The target, a Fur family transcriptional regulator from Bacteroidales: MKPNDILAQHDVKKTLSRIALIKALQTSEQPLSENEIREQMLDQYDRITFYRNIQTLSESGILHRIVIDNTHVKYALNCCEKEHHHAIDHVHFYCKKCGKTICLDQVPVQQYPLPEGFRLEECDVVIKGLCKDCPGGHNA

The starting design, a 64-residue minibinder: GKKLKKKLEKAFLKKAKKIFKKEKKKGPYAYAEVFFNAVEIALDLGFDEAVDKIYDAYMEIANQ

Computed backbone of the complex, before any changes:
Amino acid sequence: MKPNDILAQHDVKKTLSRIALIKALQTSEQPLSENEIREQMLDQYDRITFYRNIQTLSESGILHRIVIDNTHVKYALNCCEKEHHHAIDHVHFYCKKCGKTICLDQVPVQQYPLPEGFRLEECDVVIKGLCKDCPGGHNA
Amino acid sequence: GKKLKKKLEKAFLKKAKKIFKKEKKKGPYAYAEVFFNAVEIALDLGFDEAVDKIYDAYMEIANQ
Repeated sequence: MKPNDILAQHDVKKTLSRIALIKALQTSEQPLSENEIREQMLDQYDRITFYRNIQTLSESGILHRIVIDNTHVKYALNCCEKEHHHAIDHVHFYCKKCGKTICLDQVPVQQYPLPEGFRLEECDVVIKGLCKDCPGGHNA
Repeated sequence: GKKLKKKLEKAFLKKAKKIFKKEKKKGPYAYAEVFFNAVEIALDLGFDEAVDKIYDAYMEIANQ
């Protein structure tokens, strides 16, 4: 789906910076950090505009944040379907060596038993380790 | 004017740093949330120059 169509579908005003941001996330097919998005946007990148767009696109349901730790946040486009997502939609894998974040679409979402009186609202799962492209003896 | 806005931006940054230190203890989700809320408020108030300083404070405090 083209960025213009995504913006129209979610009733979001089309701007060049929003189109460029969505394109960057589509092209990568992986969640990206702010720095990785900046590298793809080059001269089109502006930090103030970036945060305004992240706010607008997140509130509209076009993208979401993936919190890895206190210093690593990644951004990914939401699924094309307008259906509501469960609190656990995807399992993500973060490679500590190369820094890539991979959506593990084929890993089943499990239901975690909660103690009595607990109500599930959200469950974000980030698995951390070494990806298949980064063997333990990596010498780059 | 310019002087009052800069004074208000400095006060806002000071409050944001206190909140960052408190919320860091609750975990990375709470910490990221207060960062994005602080940026949103700064943008709404026209404190554009504070946004970079808010980012720097967020990263600095994360490493403490």

The site on the target runs from a helical surface bearing Arg47, Ile48, Tyr51, Arg52, Gln55 and Glu59, across strand residues Arg65, Val67, Asp69, Val73 and Tyr75, to a loop carrying Asn70 and Thr71. The binder meets it with helices 2 and 3. All structures and binding changes here are computed from predicted interfaces, and none is measured. Each round makes one mutation in the template, meaning the best design so far.

## Round 1: Tyr31 to Ser

Q: Binder Tyr31, in helix 2, rests against target Asn70. Does mutating it to Ser make the binder stickier?

A: No, it is predicted to be less sticky, and the template stays. The variant has no reliable placement on the target. Serine is probably too short to replace the ring's contact with the loop.

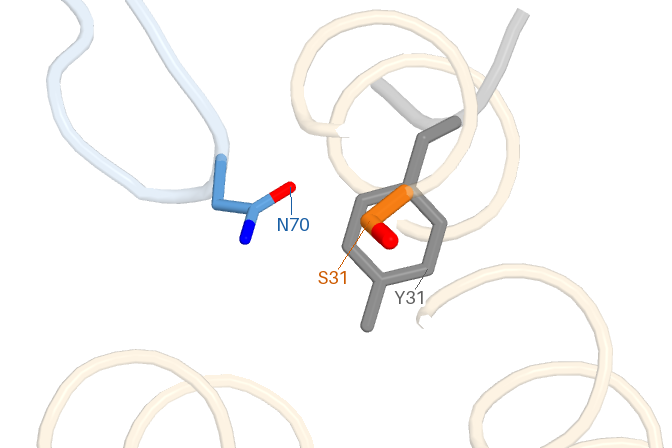
Tyr31 to Ser beside target Asn70, with the old side chain gray, the new one orange and the target's residues blue. Throughout, dashed lines are the polar contacts of just the one model drawn; only those that persist from model to model count as bonds in the text.

## Round 2: Tyr58 to Trp

Q: Binder Tyr58, in helix 3, lies against target Asn70 and hydrogen-bonds to its backbone. What's the binding verdict on Trp here?

A: Favorable: predicted binding is much stronger, and this becomes the template. Trp58 gives up the Asn70 contacts and settles against target Thr71. Binder Tyr31 also reaches Thr71, binder Tyr55 meets target Tyr51, and binder Glu33 forms a salt bridge with target Arg65, while binder Ala62 leaves Asn70. The larger ring seems to improve the fit across the interface, outweighing the lost hydrogen bond.

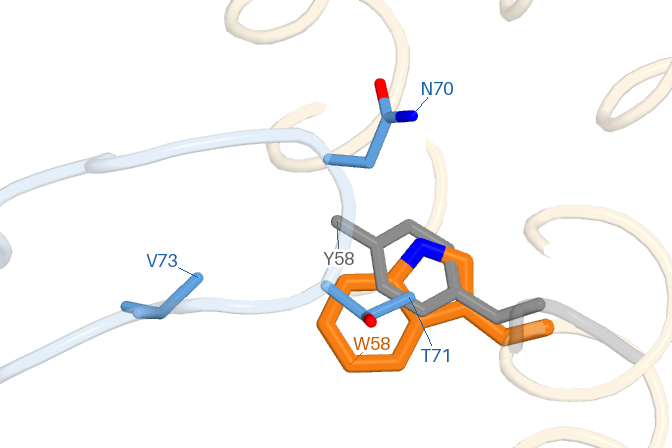
Tyr58 to Trp, with target Asn70, Thr71 and Val73.

## Round 3: Leu43 to Gln

Q: Binder Leu43, in helix 2, touches target Tyr51 and Arg52. Would Gln strengthen the binder's grip?

A: No, it greatly weakens the predicted grip. Gln43 keeps Arg52 and hydrogen-bonds to the backbone of target Ile48, but loses Tyr51, and binder Glu33 loses its salt bridge. A polar amide is costly to remove from water, and one hydrogen bond probably cannot repay both that and the lost nonpolar contact.

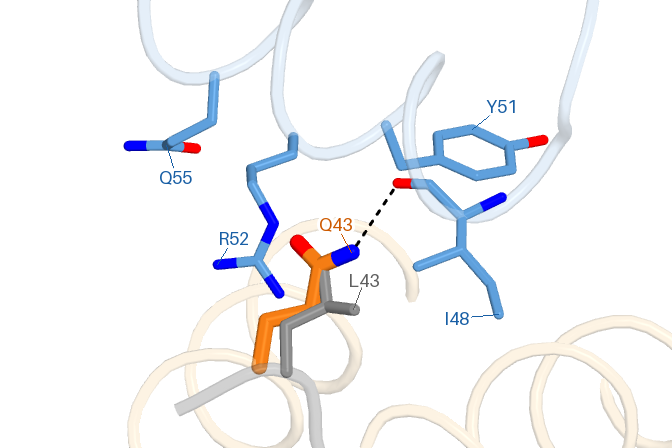
Leu43 to Gln, with target Ile48, Tyr51, Arg52 and Gln55.

## Round 4: Glu40 to Gln

Q: Binder Glu40, in helix 2, contacts target Gln55 and sits near the like charge of target Glu59. Does mutating it to Gln damage binding?

A: It doesn't; predicted binding is stable, and the template is unchanged. Gln40 keeps Gln55 and removes the repulsion, while binder Glu33 loses its salt bridge and binder Tyr55 leaves target Tyr51. These effects may cancel, or each may be small.

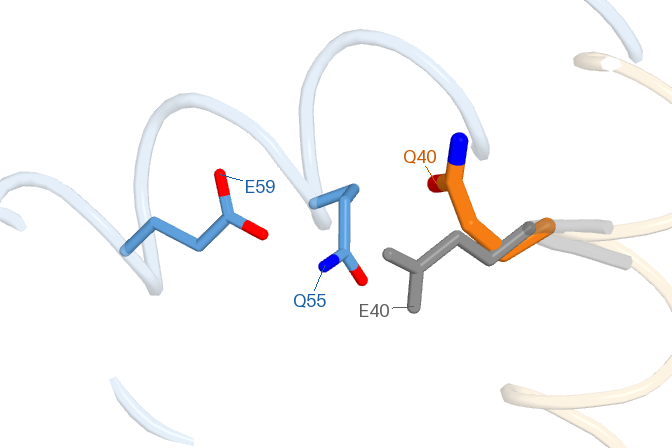
Glu40 to Gln, with target Gln55 and Glu59.

## Round 5: Tyr31 to His

Q: Binder Tyr31 now lies across target Asn70 and Thr71. Would His help or hurt the interaction?

A: Hurt, and badly, in the prediction. His31 retains Asn70 but not Thr71, and the salt bridge from binder Glu33 disappears. That bridge also goes in round 4 without a net cost, so the likelier cause is that a smaller, more polar ring covers the loop poorly.

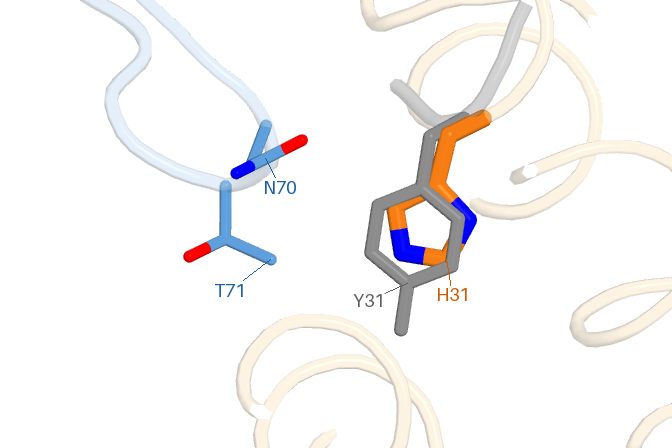
Tyr31 to His, with target Asn70 and Thr71.

## Round 6: Tyr55 to Asp

Q: Binder Tyr55, in helix 3, leans on target Arg47 and Tyr51. Does Asp make the binder stickier?

A: No, the modelled binder is far less sticky, and its position on the target becomes uncertain. An acid might seem a natural partner for arginine, but the broad surface of the ring appears to matter more than an added charge.

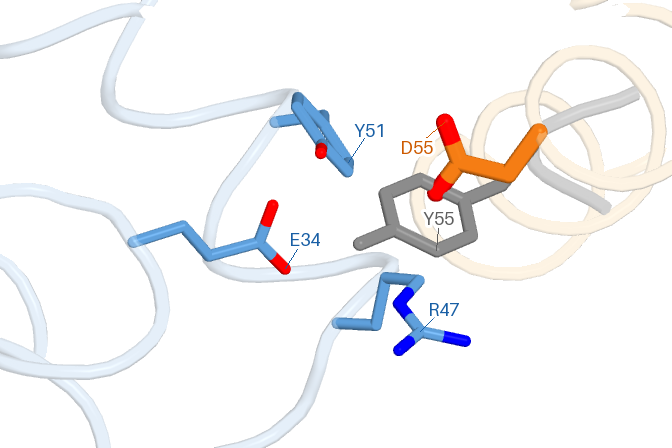
Tyr55 to Asp, laid onto the template's pose, with target Glu34, Arg47 and Tyr51.

## Round 7: Leu43 to Asp

Q: Binder Leu43 offers a nonpolar surface to target Tyr51 and Arg52. What's the binding verdict on Asp?

A: Unfavorable: computed binding is much weaker, with no dependable structure for the complex. Together with round 3, this suggests that the position needs a hydrophobic side chain despite the nearby positive charge.

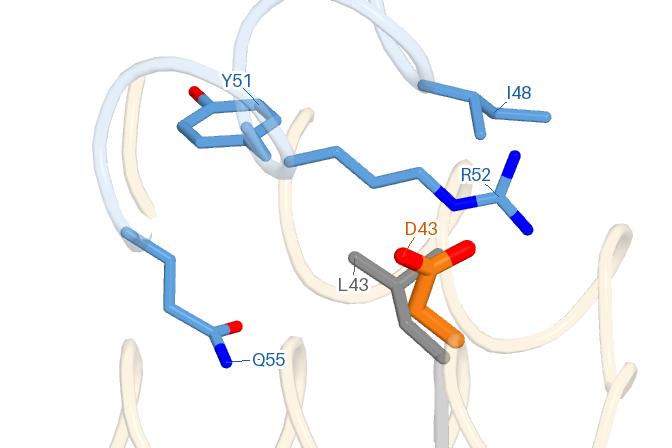
Leu43 to Asp, laid onto the template's pose, with target Ile48, Tyr51, Arg52 and Gln55.

## Round 8: Asp48 to Asn

Q: Binder Asp48, in helix 3, makes a salt bridge with target Arg52. Would Asn strengthen the grip?

A: No, predicted binding stays roughly where it was, so the template keeps Asp. Asn48 hydrogen-bonds to the same arginine. A similarly shaped polar partner seems sufficient, even without the charge.

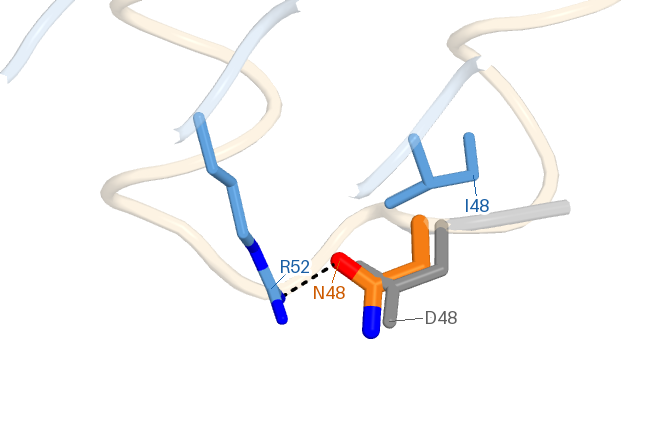
Asp48 to Asn, with target Ile48 and Arg52.

## Round 9: Leu43 to Phe

Q: Binder Leu43 still sits against target Tyr51 and Arg52. Does mutating it to Phe damage binding?

A: It doesn't; predicted binding improves, and Phe43 joins Trp58 in the template. The ring holds both contacts and adds target Ile48. Binder Asp52 also meets Ile48, while binder Val39 leaves target Tyr51. Unlike Gln and Asp, Phe preserves the nonpolar character, and it probably fills the space better than Leu.

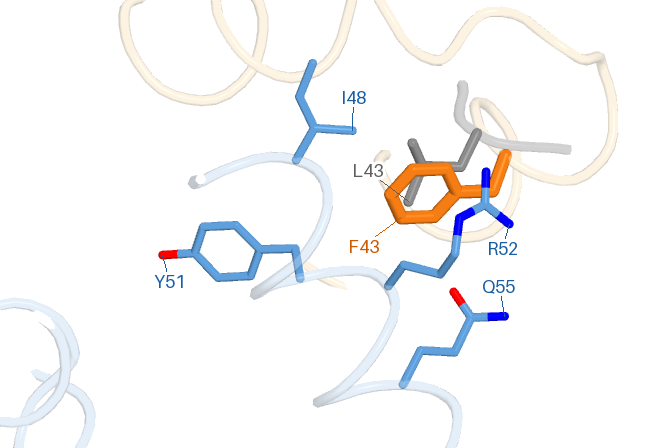
Leu43 to Phe, with target Ile48, Tyr51, Arg52 and Gln55.

## Round 10: Phe35 to Ala

Q: Binder Phe35, in helix 2, presses against target Tyr51. Would Ala help or hurt the interaction?

A: Hurt: predicted binding falls sharply, and no clear binding arrangement emerges. Cutting the ring back to a methyl group probably leaves a gap beside the target's tyrosine.

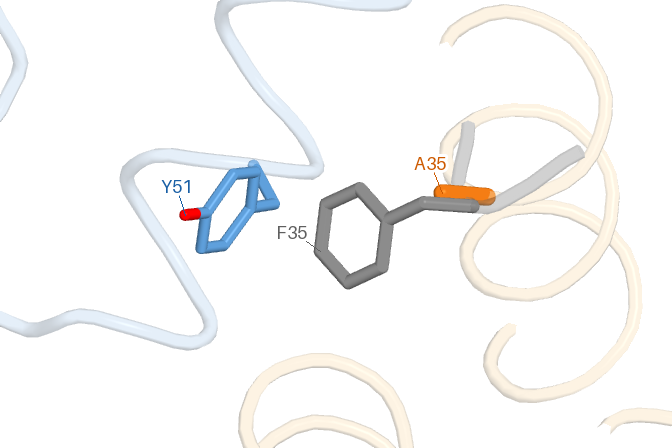
Phe35 to Ala, with target Tyr51.

## Round 11: Glu40 to Ser

Q: Binder Glu40 remains against target Gln55 and close to target Glu59. Does Ser make the binder stickier?

A: No, it is predicted to be about equally sticky, and Glu stays. Ser40 only grazes those two residues. Since Glu, Gln and Ser fare alike, this position probably contributes little on balance.

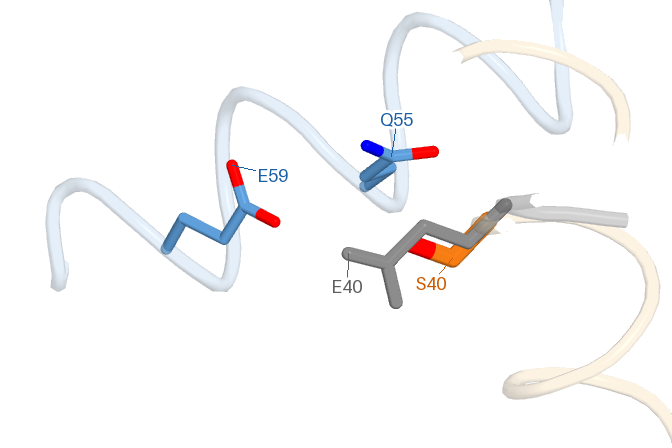
Glu40 to Ser, with target Gln55 and Glu59.

## Round 12: Tyr31 to His

Q: With Phe43 in the template, binder Tyr31 still covers target Asn70 and Thr71. What's the binding verdict on His in this setting?

A: Unfavorable: modelled binding is again much weaker. His31 makes no consistent contact with the target, although binder Trp58 gains one with target Val73. The improvement at binder position 43 apparently does not lessen the need for tyrosine at the loop.

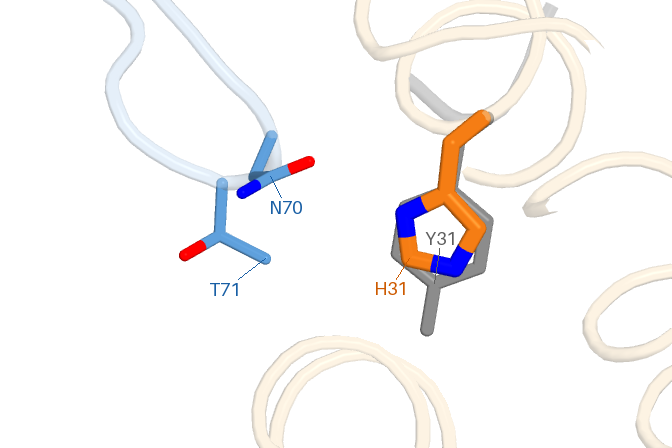
Tyr31 to His, shown with target Asn70 and Thr71.

## Round 13: Tyr31 to Gln

Q: Binder Tyr31 presents a flat ring to target Asn70 and Thr71. Would a flexible Gln strengthen the grip?

A: No, the expected grip is far weaker, and the binder cannot be placed with confidence. Gln could in principle hydrogen-bond to this polar loop, but the results for Ser, His and Gln all suggest that the loop favors a large aromatic surface.

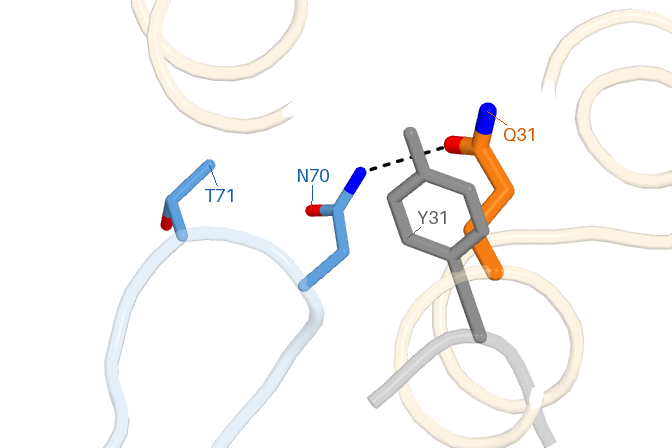
Tyr31 to Gln, with target Asn70 and Thr71.

## Round 14: Asp52 to Phe

Q: Binder Asp52, in helix 3, forms a salt bridge with target Arg47 and touches target Ile48. Does Phe damage binding?

A: It does; predicted binding suffers. Phe52 lies against both residues but cannot pair with the arginine's charge. The added nonpolar surface seems to be worth less here than the salt bridge it replaces.

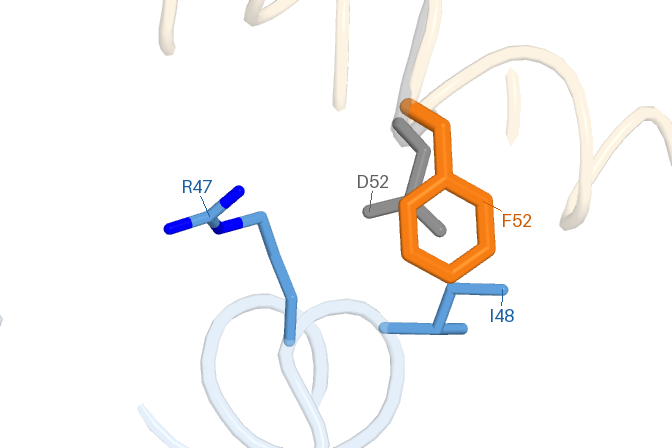
Asp52 to Phe, with target Arg47 and Ile48.

## Round 15: Pro28 to Ile

Q: Binder Pro28, early in helix 2, nestles against target Asp69 and Asn70. Would Ile help or hurt the interaction?

A: Hurt, by a large predicted margin. Ile28 finds no lasting contact with the target. Proline's compact ring may both fit this spot and shape the start of the helix in a way that a branched side chain cannot.

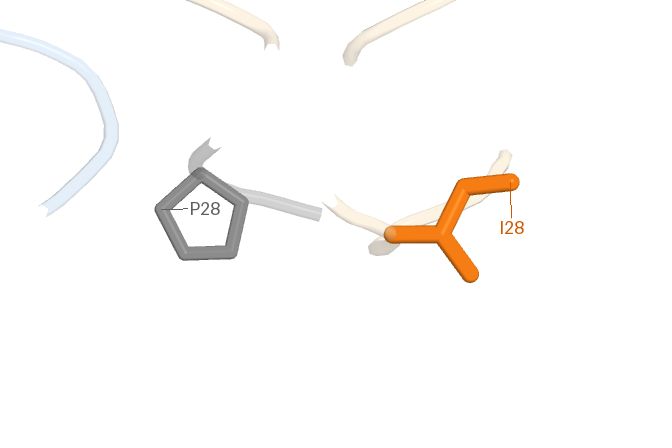
Pro28 to Ile, with the old binder laid onto the new pose and no target residue close enough to draw.

## Round 16: Ala32 to Glu

Q: Binder Ala32, in helix 2, touches target Val67. Does Glu make the binder stickier?

A: No, it is computed to be far less sticky. Glu32 keeps Val67 and gains a salt bridge with target Arg65, but binder Pro28, Phe36 and Asp52 lose target Asn70, Val73 and Ile48, respectively. The longer, charged side chain probably crowds a close fit and shifts the rest of the binder.

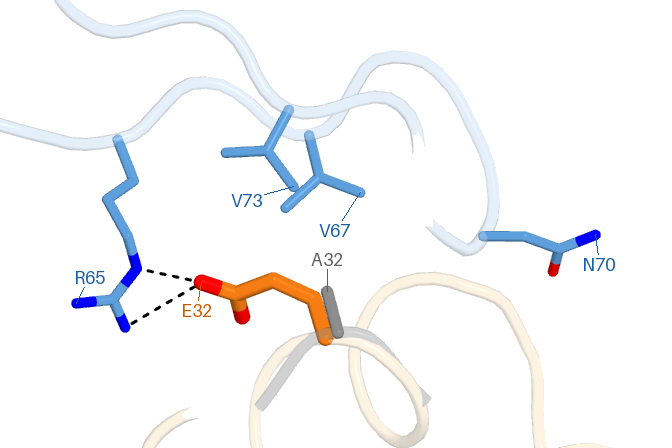
Ala32 to Glu, with target Arg65, Val67, Asn70 and Val73.

## Round 17: Phe36 to Gln

Q: Binder Phe36, in helix 2, sits among target Tyr51, Arg65, Val73 and Tyr75. What's the binding verdict on Gln?

A: Unfavorable: predicted binding is much weaker, and the geometry of the complex is left in doubt. The ring spans the target's helix and strands, a largely nonpolar space that an amide probably fills poorly.

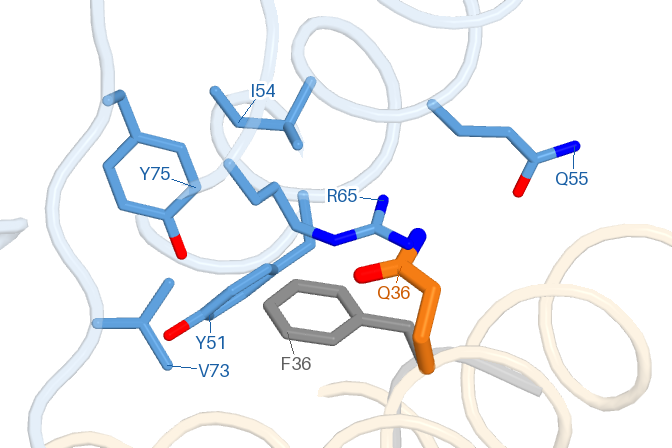
Phe36 to Gln, laid onto the template's pose, with target residues including Tyr51, Arg65, Val73 and Tyr75.

## Round 18: Phe35 to Asp

Q: Binder Phe35 has target Tyr51 as its aromatic partner. Would Asp strengthen the grip?

A: No, it severely weakens the modelled grip and leaves no trustworthy placement to inspect. Because uncharged Ala also fares badly, loss of the ring is the likely common cause.

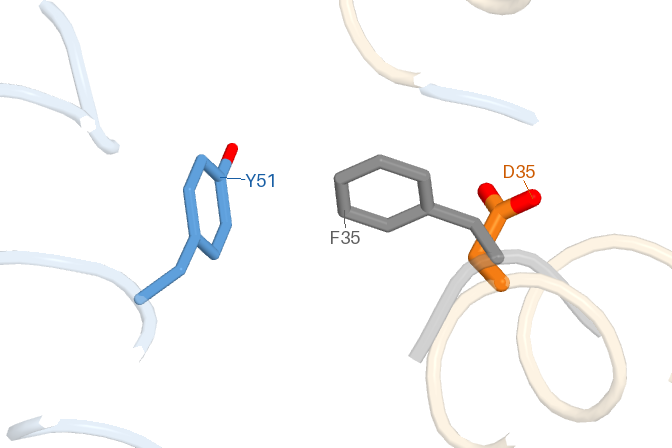
Phe35 to Asp, laid onto the template's pose, with target Tyr51.

## What this target wants

The best design carries Tyr58 to Trp and Leu43 to Phe. It is predicted to bind far better than the starting design, with a confidently modelled interface.

Its sequence: GKKLKKKLEKAFLKKAKKIFKKEKKKGPYAYAEVFFNAVEIAFDLGFDEAVDKIYDAWMEIANQ

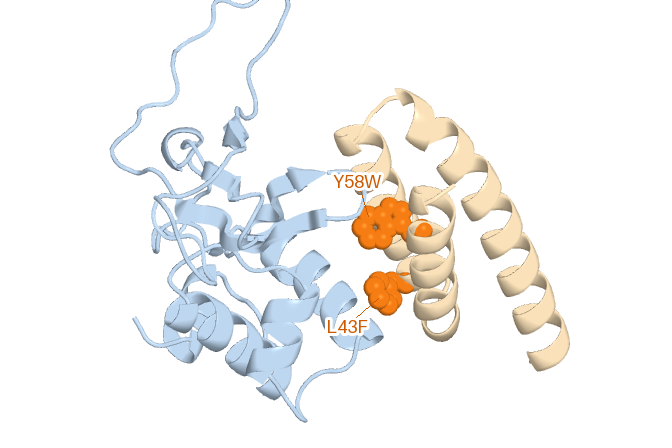
The final complex, with the target pale blue, the binder pale orange, and binder Phe43 and Trp58 as orange spheres.

The predictions favor an aromatic binding face. Around target Tyr51, they favor binder Phe35, Phe36, Phe43 and Tyr55, with Phe36 also reaching the strands. At the target loop of Asn70 and Thr71, they favor large rings, Tyr at binder position 31 and Trp at 58. Beside target Val67 and Asp69, they favor the binder's compact Ala32 and Pro28.

Polar positions differ in what they need. Binder Asp52 is preferred over Phe opposite target Arg47, while either Asp or Asn at binder position 48 suits target Arg52. Binder position 40 accepts Glu, Gln or Ser.

The predictions argue against replacing the interface rings with small or more polar side chains, putting a polar residue at binder position 43, or adding bulk at 28 or 32. They also caution against trading close packing for a new hydrogen bond or salt bridge.